Antibody substitutions against a LytTR family DNA-binding protein

The target is the LytTR family transcriptional regulator DNA-binding domain-containing protein from Phocaeicola plebeius: MGNLRVLHSNHIGYFKYISTKKSWEIALTDGSFVRLKGNLRAKNLCAYNDRFIQIHQSYIINIQYLCMIQNNHCIMYPPFHHIYELCISQKYKRELTAYFYQF

The starting antibody Fv, numbered sequentially along each chain: VH: QVQLQQSGPGLVKPSQTLSLTCGISGDSITSRYTAWNWLRQSPSRGLEWLGRTYYFDSFVNDYAVSMKSRITINPDTSRNQFSLQLNSVTPEDTAVYYCAREQVSETETGYIIEMVWGRGTLVTVSS VL: QSVLTQPPSASGTPGQRVTISCSGSSSLGDGSPINWYQQVPGKPPKLLIYYNSRRPSGVSDRFSGSKSGTSASLAISGLQSEDEADYYCEAFDLSIKTVVFGGGTKLTVL

The predicted pose of the binder on its target:
Amino acid sequence: MGNLRVLHSNHIGYFKYISTKKSWEIALTDGSFVRLKGNLRAKNLCAYNDRFIQIHQSYIINIQYLCMIQNNHCIMYPPFHHIYELCISQKYKRELTAYFYQF
Amino acid sequence: QVQLQQSGPGLVKPSQTLSLTCGISGDSITSRYTAWNWLRQSPSRGLEWLGRTYYFDSFVNDYAVSMKSRITINPDTSRNQFSLQLNSVTPEDTAVYYCAREQVSETETGYIIEMVWGRGTLVTVSS
Amino acid sequence: QSVLTQPPSASGTPGQRVTISCSGSSSLGDGSPINWYQQVPGKPPKLLIYYNSRRPSGVSDRFSGSKSGTSASLAISGLQSEDEADYYCEAFDLSIKTVVFGGGTKLTVL
């Protein structure tokens, strides 16, 4: 927890980049969002916790909630089991394969 | 407004395949942030979720573990519909079958979930 | 052994507040949010509450939901005759990796 506002990582499901606001937002376990400062980049977010893995230019997931990958989509555990936008882009597939073999 | 039109036979013999179709008007089966569900309801088992399909760059099918060996959900973009096939049915598969659209959108403060249900189709499995 | 348990029935008179419980050992204890559905006889279910306490658009604020530990509750304030219906809770059961529903509660408005 290295920021002004402490969020427990077990309450963070994924990060989504909002292009119209040029910033990341955090999807939380209670179904709410927290928008981050516009100067934070994906590599900074991934560096906070090794469970934060970028899957798409616009998405970073917390693999604590990753249930399975099917047809390049991340199917998530509750409370994120109805989030249907977590697609793995081609750029990130190789990195994800190497990471998941560490489990 | 979004409407779901269910069709399919109401009587199926044991060991055969149950096949139902859900047509979509007012939306596209490839709409983002949207999942297309099949459920059923019977007096003996109550409400059961069977599975869903959704599209984001490609289709994903997600099935209930108990149904996984017998179920197929097929999206059809050209007809804007999705189907349910349930193999090797028994009388315990007798139920009202529903299709349902689930849309997950966001606001500044959180998710909004909206659902639209089909009217239901009673399927009786009997010889 | 995940079961979402609801009382089979509940009742109240117009204007009263009624609560319907939903309890489970593994599904609720896994941090799964609880959803609630209303089913008027002869109609398909309708989503009333999602993420434990949120309402879809078009659902009256007379309906409220809460979750504490392994227990969840749907409350209906200002009970009306049109609230007479079956009510179902729903959660994701991690042990079998699927969505499960409670057995339902038939609410009678006296």

All structures and effects here come from comparing computer predictions, and none was measured.

1. Q: What do heavy-chain F56L/light-chain S32K do to the starting design? A: They are predicted to be very harmful. In the parent, heavy-chain F56 in CDR-H2 rests against target H73, E85 and C87, and light-chain S32 in CDR-L1 meets target P78. The new design has no reliable placement, so neither substitution can be singled out.

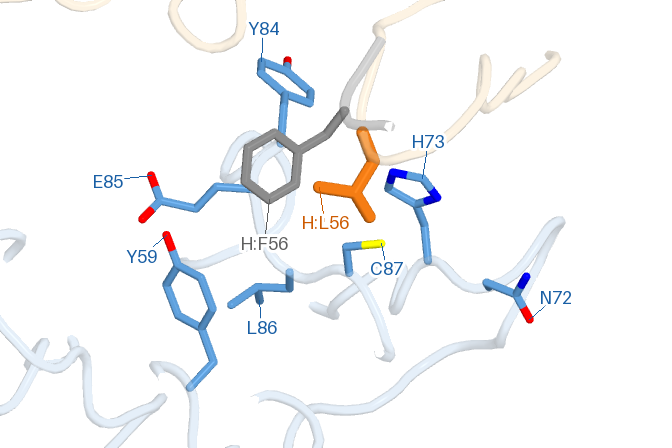
Heavy-chain F56L overlaid on the parent's pose near target H73, E85 and C87, with the old side chain gray, the new one orange and target residues blue. These views use one predicted model apiece and draw its polar contacts as dashes; some don't hold up in repeat predictions, and the text doesn't count them.

2. Q: How does heavy-chain T109E fare? A: It is predicted to be harmless, with no real gain. This CDR-H3 position only grazes target G31 and S32 with either side chain, so the added charge probably has little to act on.

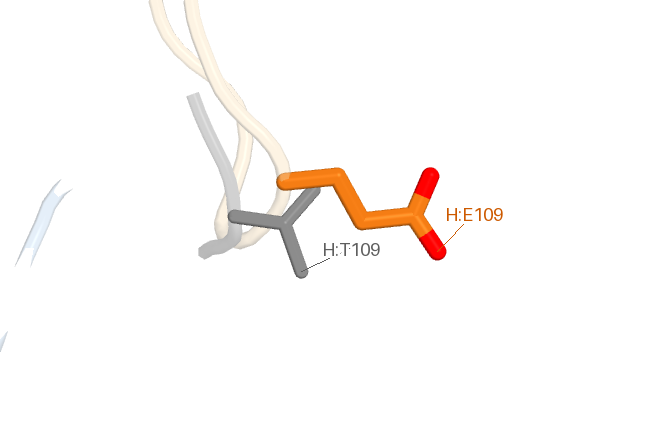
Heavy-chain T109E, with no target residue near enough to draw.

3. Q: What follows from heavy-chain S58T in CDR-H2? A: The predicted effect is neutral. Threonine hydrogen-bonds to the backbone of target N71, which serine only brushed, while heavy-chain I113 loses contact with target H82. The starting design remains the parent.

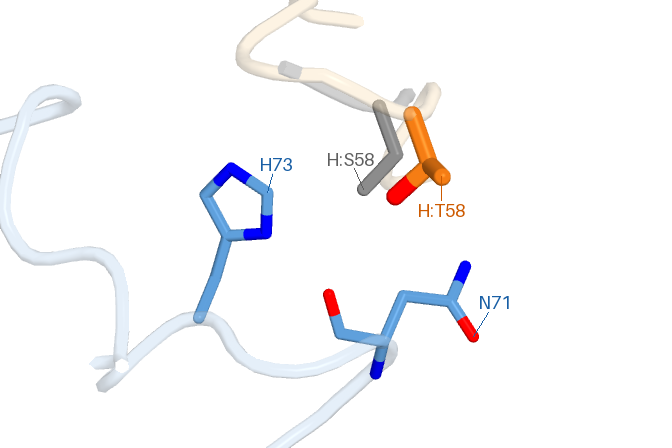
Heavy-chain S58T beside target N71 and H73.

4. Q: What about heavy-chain E106G/I113F, both in CDR-H3? A: This pair is predicted to be harmful. Glycine removes a side chain that formed a salt bridge with target K16 and lay against target F33. Phenylalanine adds bulk where isoleucine met target H82. Either could matter, but the modelled complex is too uncertain to tell.

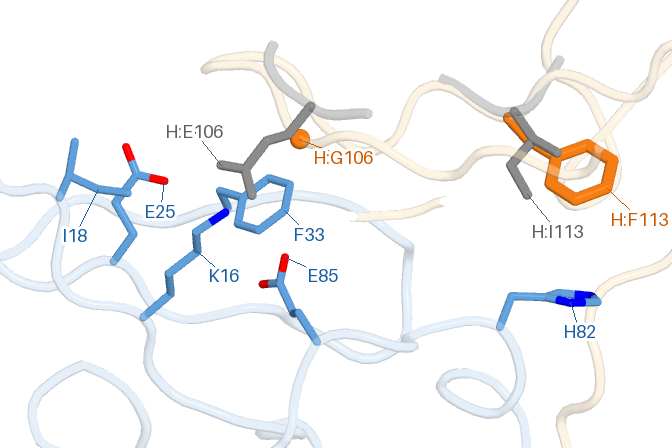
Heavy-chain E106G/I113F with target K16, E25, F33 and H82.

5. Q: How do heavy-chain F56V/N61H with light-chain Y51W compare with the parent? A: Together they are predicted to be helpful, and this design becomes the parent. In CDR-H2, the smaller valine keeps contact with target H73 and C87 but gives up target E85 and a backbone hydrogen bond to H73. Histidine retains the backbone bond to target Q70. In CDR-L2, tryptophan trades tyrosine's hydrogen bonds to target P79 and H82 for one to the target D30 backbone, and lies along target D30, G31 and P79. The gain cannot be assigned to any one substitution.

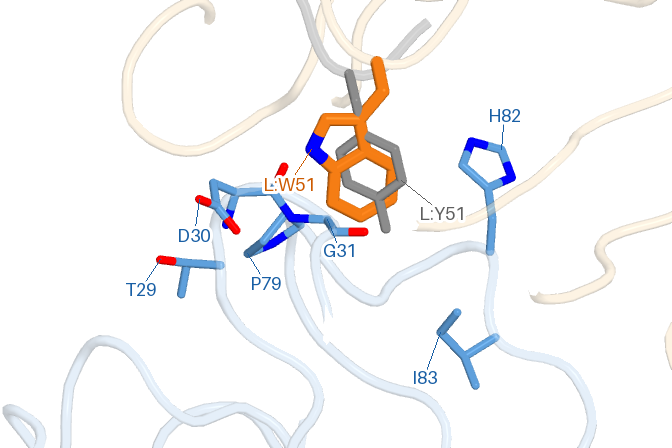
Light-chain Y51W near target D30, G31, P79 and H82.

6. Q: Does heavy-chain S58G change anything? A: It is predicted to be harmless but is not kept. Serine only skims target N71, and glycine makes no lasting contact. As threonine was also neutral, this side chain seems to matter little here.

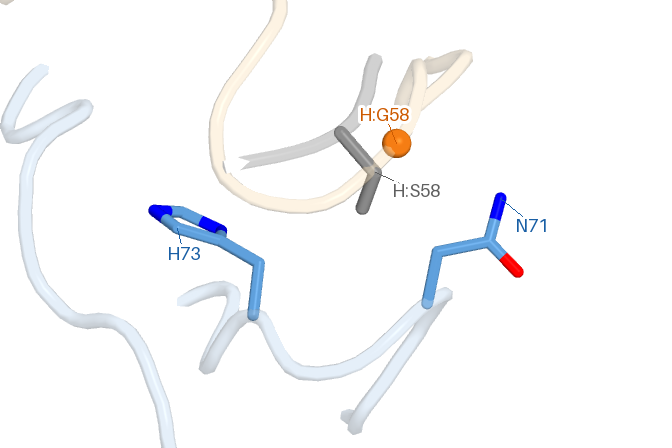
Heavy-chain S58G beside target N71 and H73.

7. Q: What is the effect of heavy-chain V104R/G110L in CDR-H3? A: The prediction is strongly harmful, with no dependable binding arrangement. A long, charged arginine replaces the compact valine against target Y84, and leucine adds a side chain near target G31, S32 and F33. Crowding or a distorted loop is plausible, though unconfirmed.

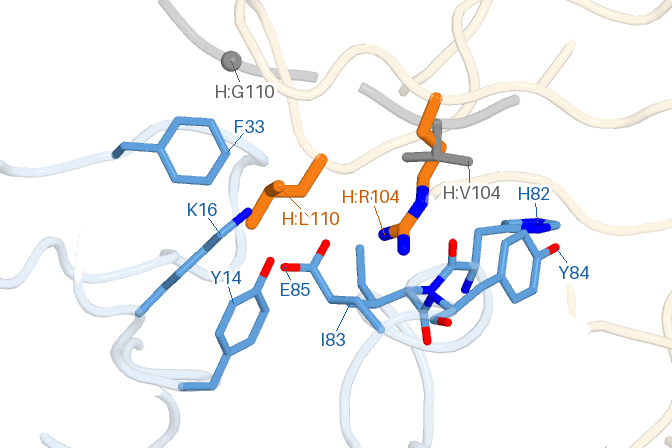
Heavy-chain V104R/G110L overlaid on the parent's pose near target F33, H82 and Y84.

8. Q: How does the design with heavy-chain Y33R/Y111R fare? A: It is predicted to be harmful. In CDR-H1, the new arginine forms a salt bridge with target E85 but also approaches the positive target K16. In CDR-H3, arginine still hydrogen-bonds to target Y14 and touches target F33, but loses the ring's packing against target G31 and I83. Heavy-chain V60 also leaves target I75. Repulsion and lost packing may outweigh the salt bridge.

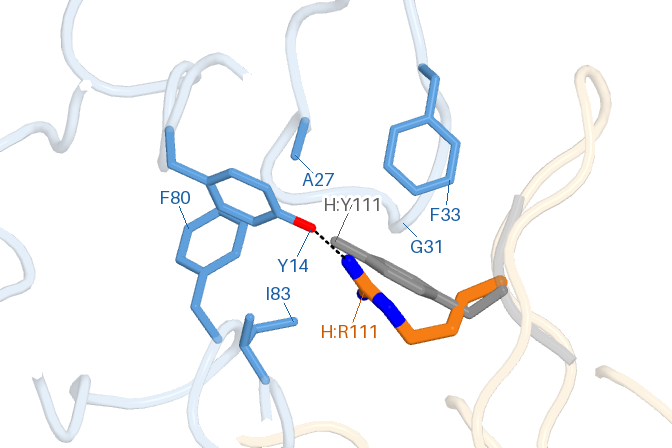
Heavy-chain Y111R among target Y14, G31, F33 and I83.

9. Q: What do heavy-chain R32V/A35P do in CDR-H1? A: They are predicted to be harmful. The arginine had only a faint contact with target Y59, and proline meets target Y84 as alanine did. Some contacts form elsewhere, but heavy-chain F59 and V60 lose their hold on target Q70, N71 and H73. Proline restricts the backbone, so altered loop geometry is one possible cause.

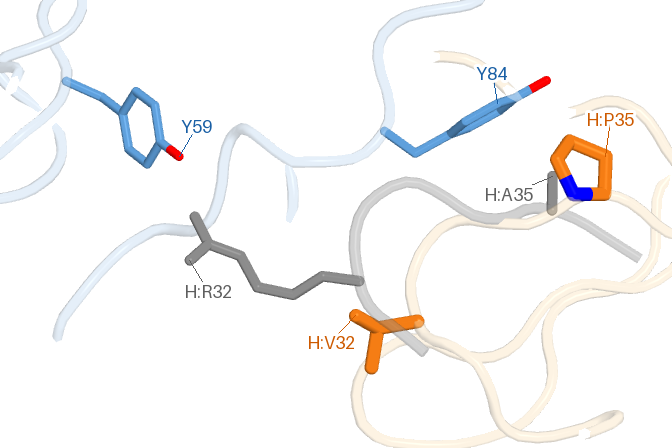
Heavy-chain R32V/A35P with target Y59 and Y84.

10. Q: What happens with heavy-chain E102A alone? A: It is predicted to be severely harmful, leaving no convincing placement on the target. The parent's CDR-H3 glutamate hydrogen-bonds to target H82 and Y84 and nestles against Y84. Alanine has neither the reach nor the acceptor atoms, which suggests that this carboxylate anchors the interface.

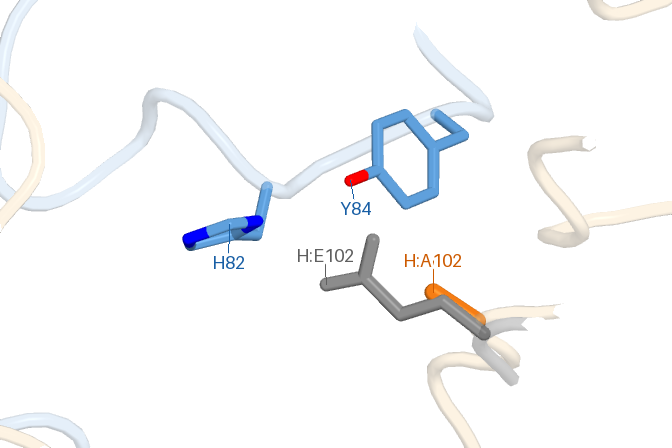
Heavy-chain E102A overlaid on the parent's pose beside target H82 and Y84.

11. Q: How do heavy-chain Y54F/E106R perform? A: The pair is predicted to be helpful and is carried into a new parent. Glutamate paired with target K16 but sat near the acidic target E25 and E85. Arginine instead forms a salt bridge with E25 and keeps contact with target F33, although K16 is now a like charge. The antibody shifts, and CDR-H2 position 54, now without its hydroxyl, moves from target Y84 to the hydrophobic target I75. Heavy-chain R32 reaches Y84, and heavy-chain Y33 hydrogen-bonds to E85. Better charge matching and repacking may both contribute.

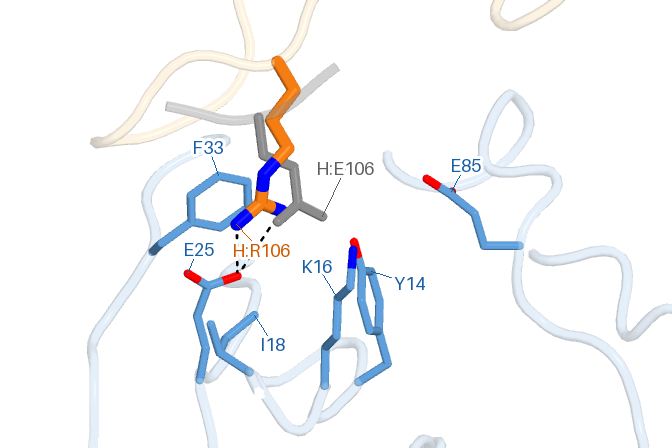
Heavy-chain E106R with target K16, E25, F33 and E85.

12. Q: What comes of heavy-chain R52T/G110V? A: These are predicted to be harmless, and the parent stays. Threonine in CDR-H2 gives up arginine's contact with target H81, while valine in CDR-H3 settles against target S32. The effects may be small or may cancel. Either way, position 110 can accept a modest side chain in this setting.

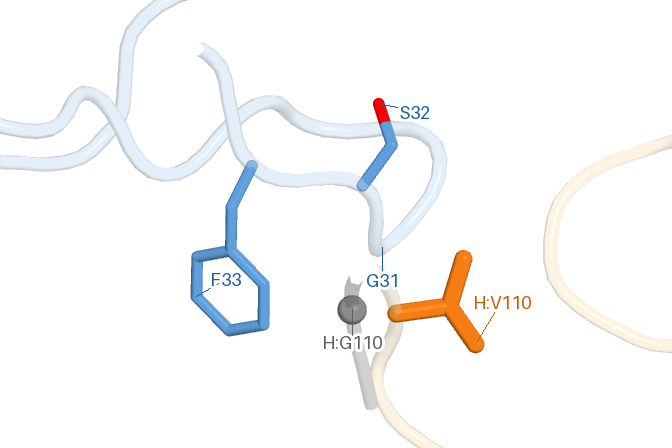
Heavy-chain G110V beside target G31, S32 and F33.

13. Q: What about heavy-chain Y111I/light-chain F92W? A: This combination is predicted to be harmful. Isoleucine keeps the backbone bond to target G31 and contact with target F33, but loses target I83 and has no hydroxyl for target Y14. In CDR-L3, tryptophan stays on target P78 while exchanging target Y77 for H81. The antibody shifts, undoing the recent heavy-chain R32 and Y33 contacts. Both replacements of heavy-chain Y111 lost I83, hinting that the ring matters, though neither was tested alone.

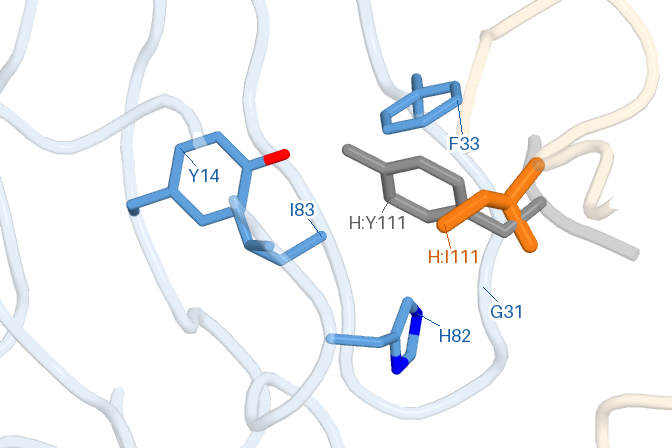
Heavy-chain Y111I among target Y14, G31, F33 and I83.

14. Q: How does heavy-chain A35N fare in CDR-H1? A: No real change is predicted, and it is not adopted. Asparagine reaches target H82, whereas alanine only brushed target H81. Heavy-chain F54 gains target Y84 as heavy-chain R32 loses it, so contacts seem to be redistributed without net benefit.

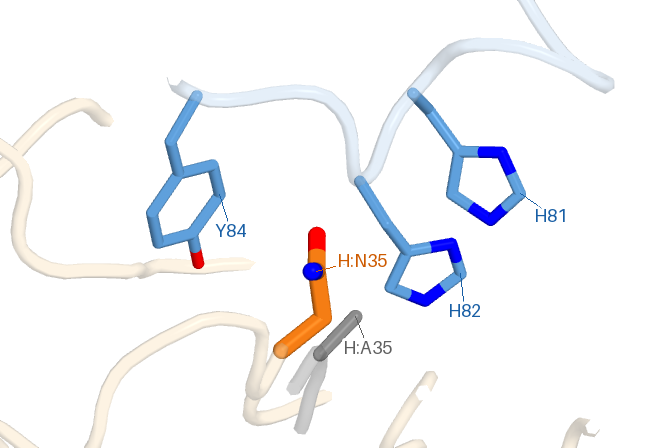
Heavy-chain A35N near target H81, H82 and Y84.

15. Q: And heavy-chain Y33F/A35I in the same loop? A: They are predicted to be harmless, leaving the parent in place. Phenylalanine stays against target Y84 and bonds to it through the backbone, but loses target H82, I83 and the hydrogen bond to target E85. Isoleucine takes up contact with H82, which may compensate.

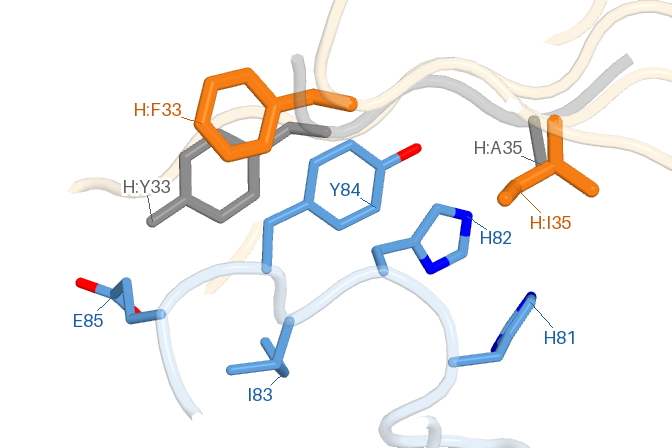
Heavy-chain Y33F/A35I with target H82, I83, Y84 and E85.

16. Q: What does light-chain W51Y do in CDR-L2? A: Restoring tyrosine is predicted to be helpful, and it is kept. The smaller ring still lies against target D30 and G31 but no longer meets target P79, so the local contacts do not explain the gain. The earlier three-substitution improvement may have come from its heavy-chain changes, or the preference here may have changed when the antibody shifted.

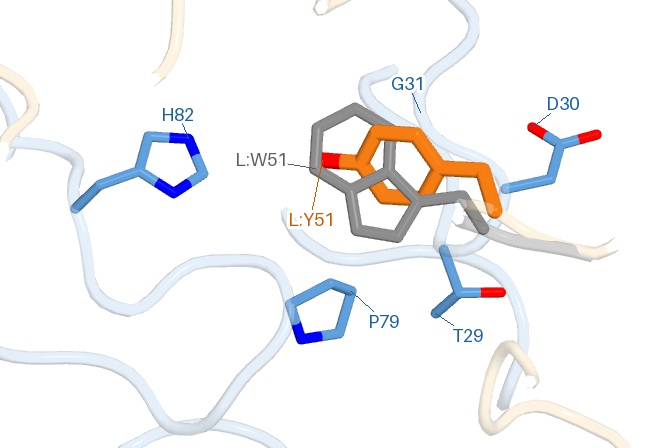
Light-chain W51Y near target D30, G31 and P79.

Design 16 is the best overall. It carries heavy-chain Y54F/F56V/N61H/E106R with the original light chain, and is predicted to be far better than the start, with a confidently modelled interface.

Its sequence is: VH: QVQLQQSGPGLVKPSQTLSLTCGISGDSITSRYTAWNWLRQSPSRGLEWLGRTFYVDSFVHDYAVSMKSRITINPDTSRNQFSLQLNSVTPEDTAVYYCAREQVSRTETGYIIEMVWGRGTLVTVSS VL: QSVLTQPPSASGTPGQRVTISCSGSSSLGDGSPINWYQQVPGKPPKLLIYYNSRRPSGVSDRFSGSKSGTSASLAISGLQSEDEADYYCEAFDLSIKTVVFGGGTKLTVL

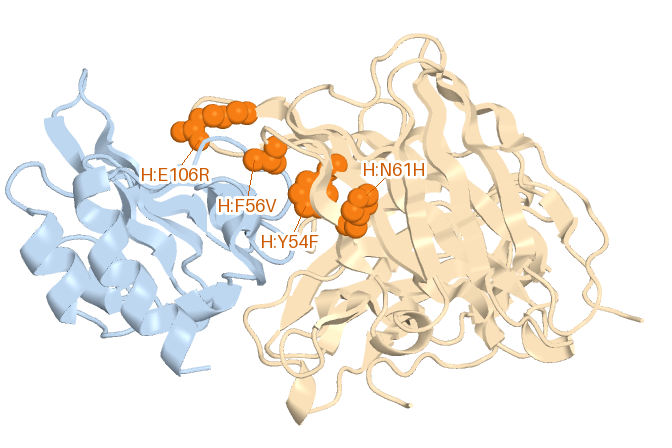
The final complex, with the target pale blue, the antibody pale orange and side chains that differ from the start as orange spheres.

The predictions favor a binder that surrounds target H81 to E85. The clearest preference is for glutamate at heavy-chain 102, hydrogen-bonding to target H81 in the final design. Beside it, an aromatic ring at heavy-chain 33 and compact valine at heavy-chain 104 cover this loop. Tyrosine at heavy-chain 111 supplies a hydroxyl for target Y14 and a ring for target F33 and I83.

Hydrophobic heavy-chain F54, V56 and V60 suit the strand surface around target M68, H73 and I75, and heavy-chain R106 complements target E25, although these preferences were not tested singly. Light-chain 51 favors tyrosine over tryptophan against target D30 and G31, while light-chain F92 and L94 cover target Y77. Heavy-chain 58 and 109 tolerate the changes tried, as does heavy-chain 35 with asparagine or isoleucine.

Above all, the predictions argue against trimming heavy-chain E102 to alanine. They also disfavor heavy-chain V104R/G110L, E106G/I113F and R32V/A35P, heavy-chain F56L with light-chain S32K, and both combinations that replace heavy-chain Y111. An added hydrogen bond or salt bridge is not enough to make a design better if existing packing is lost.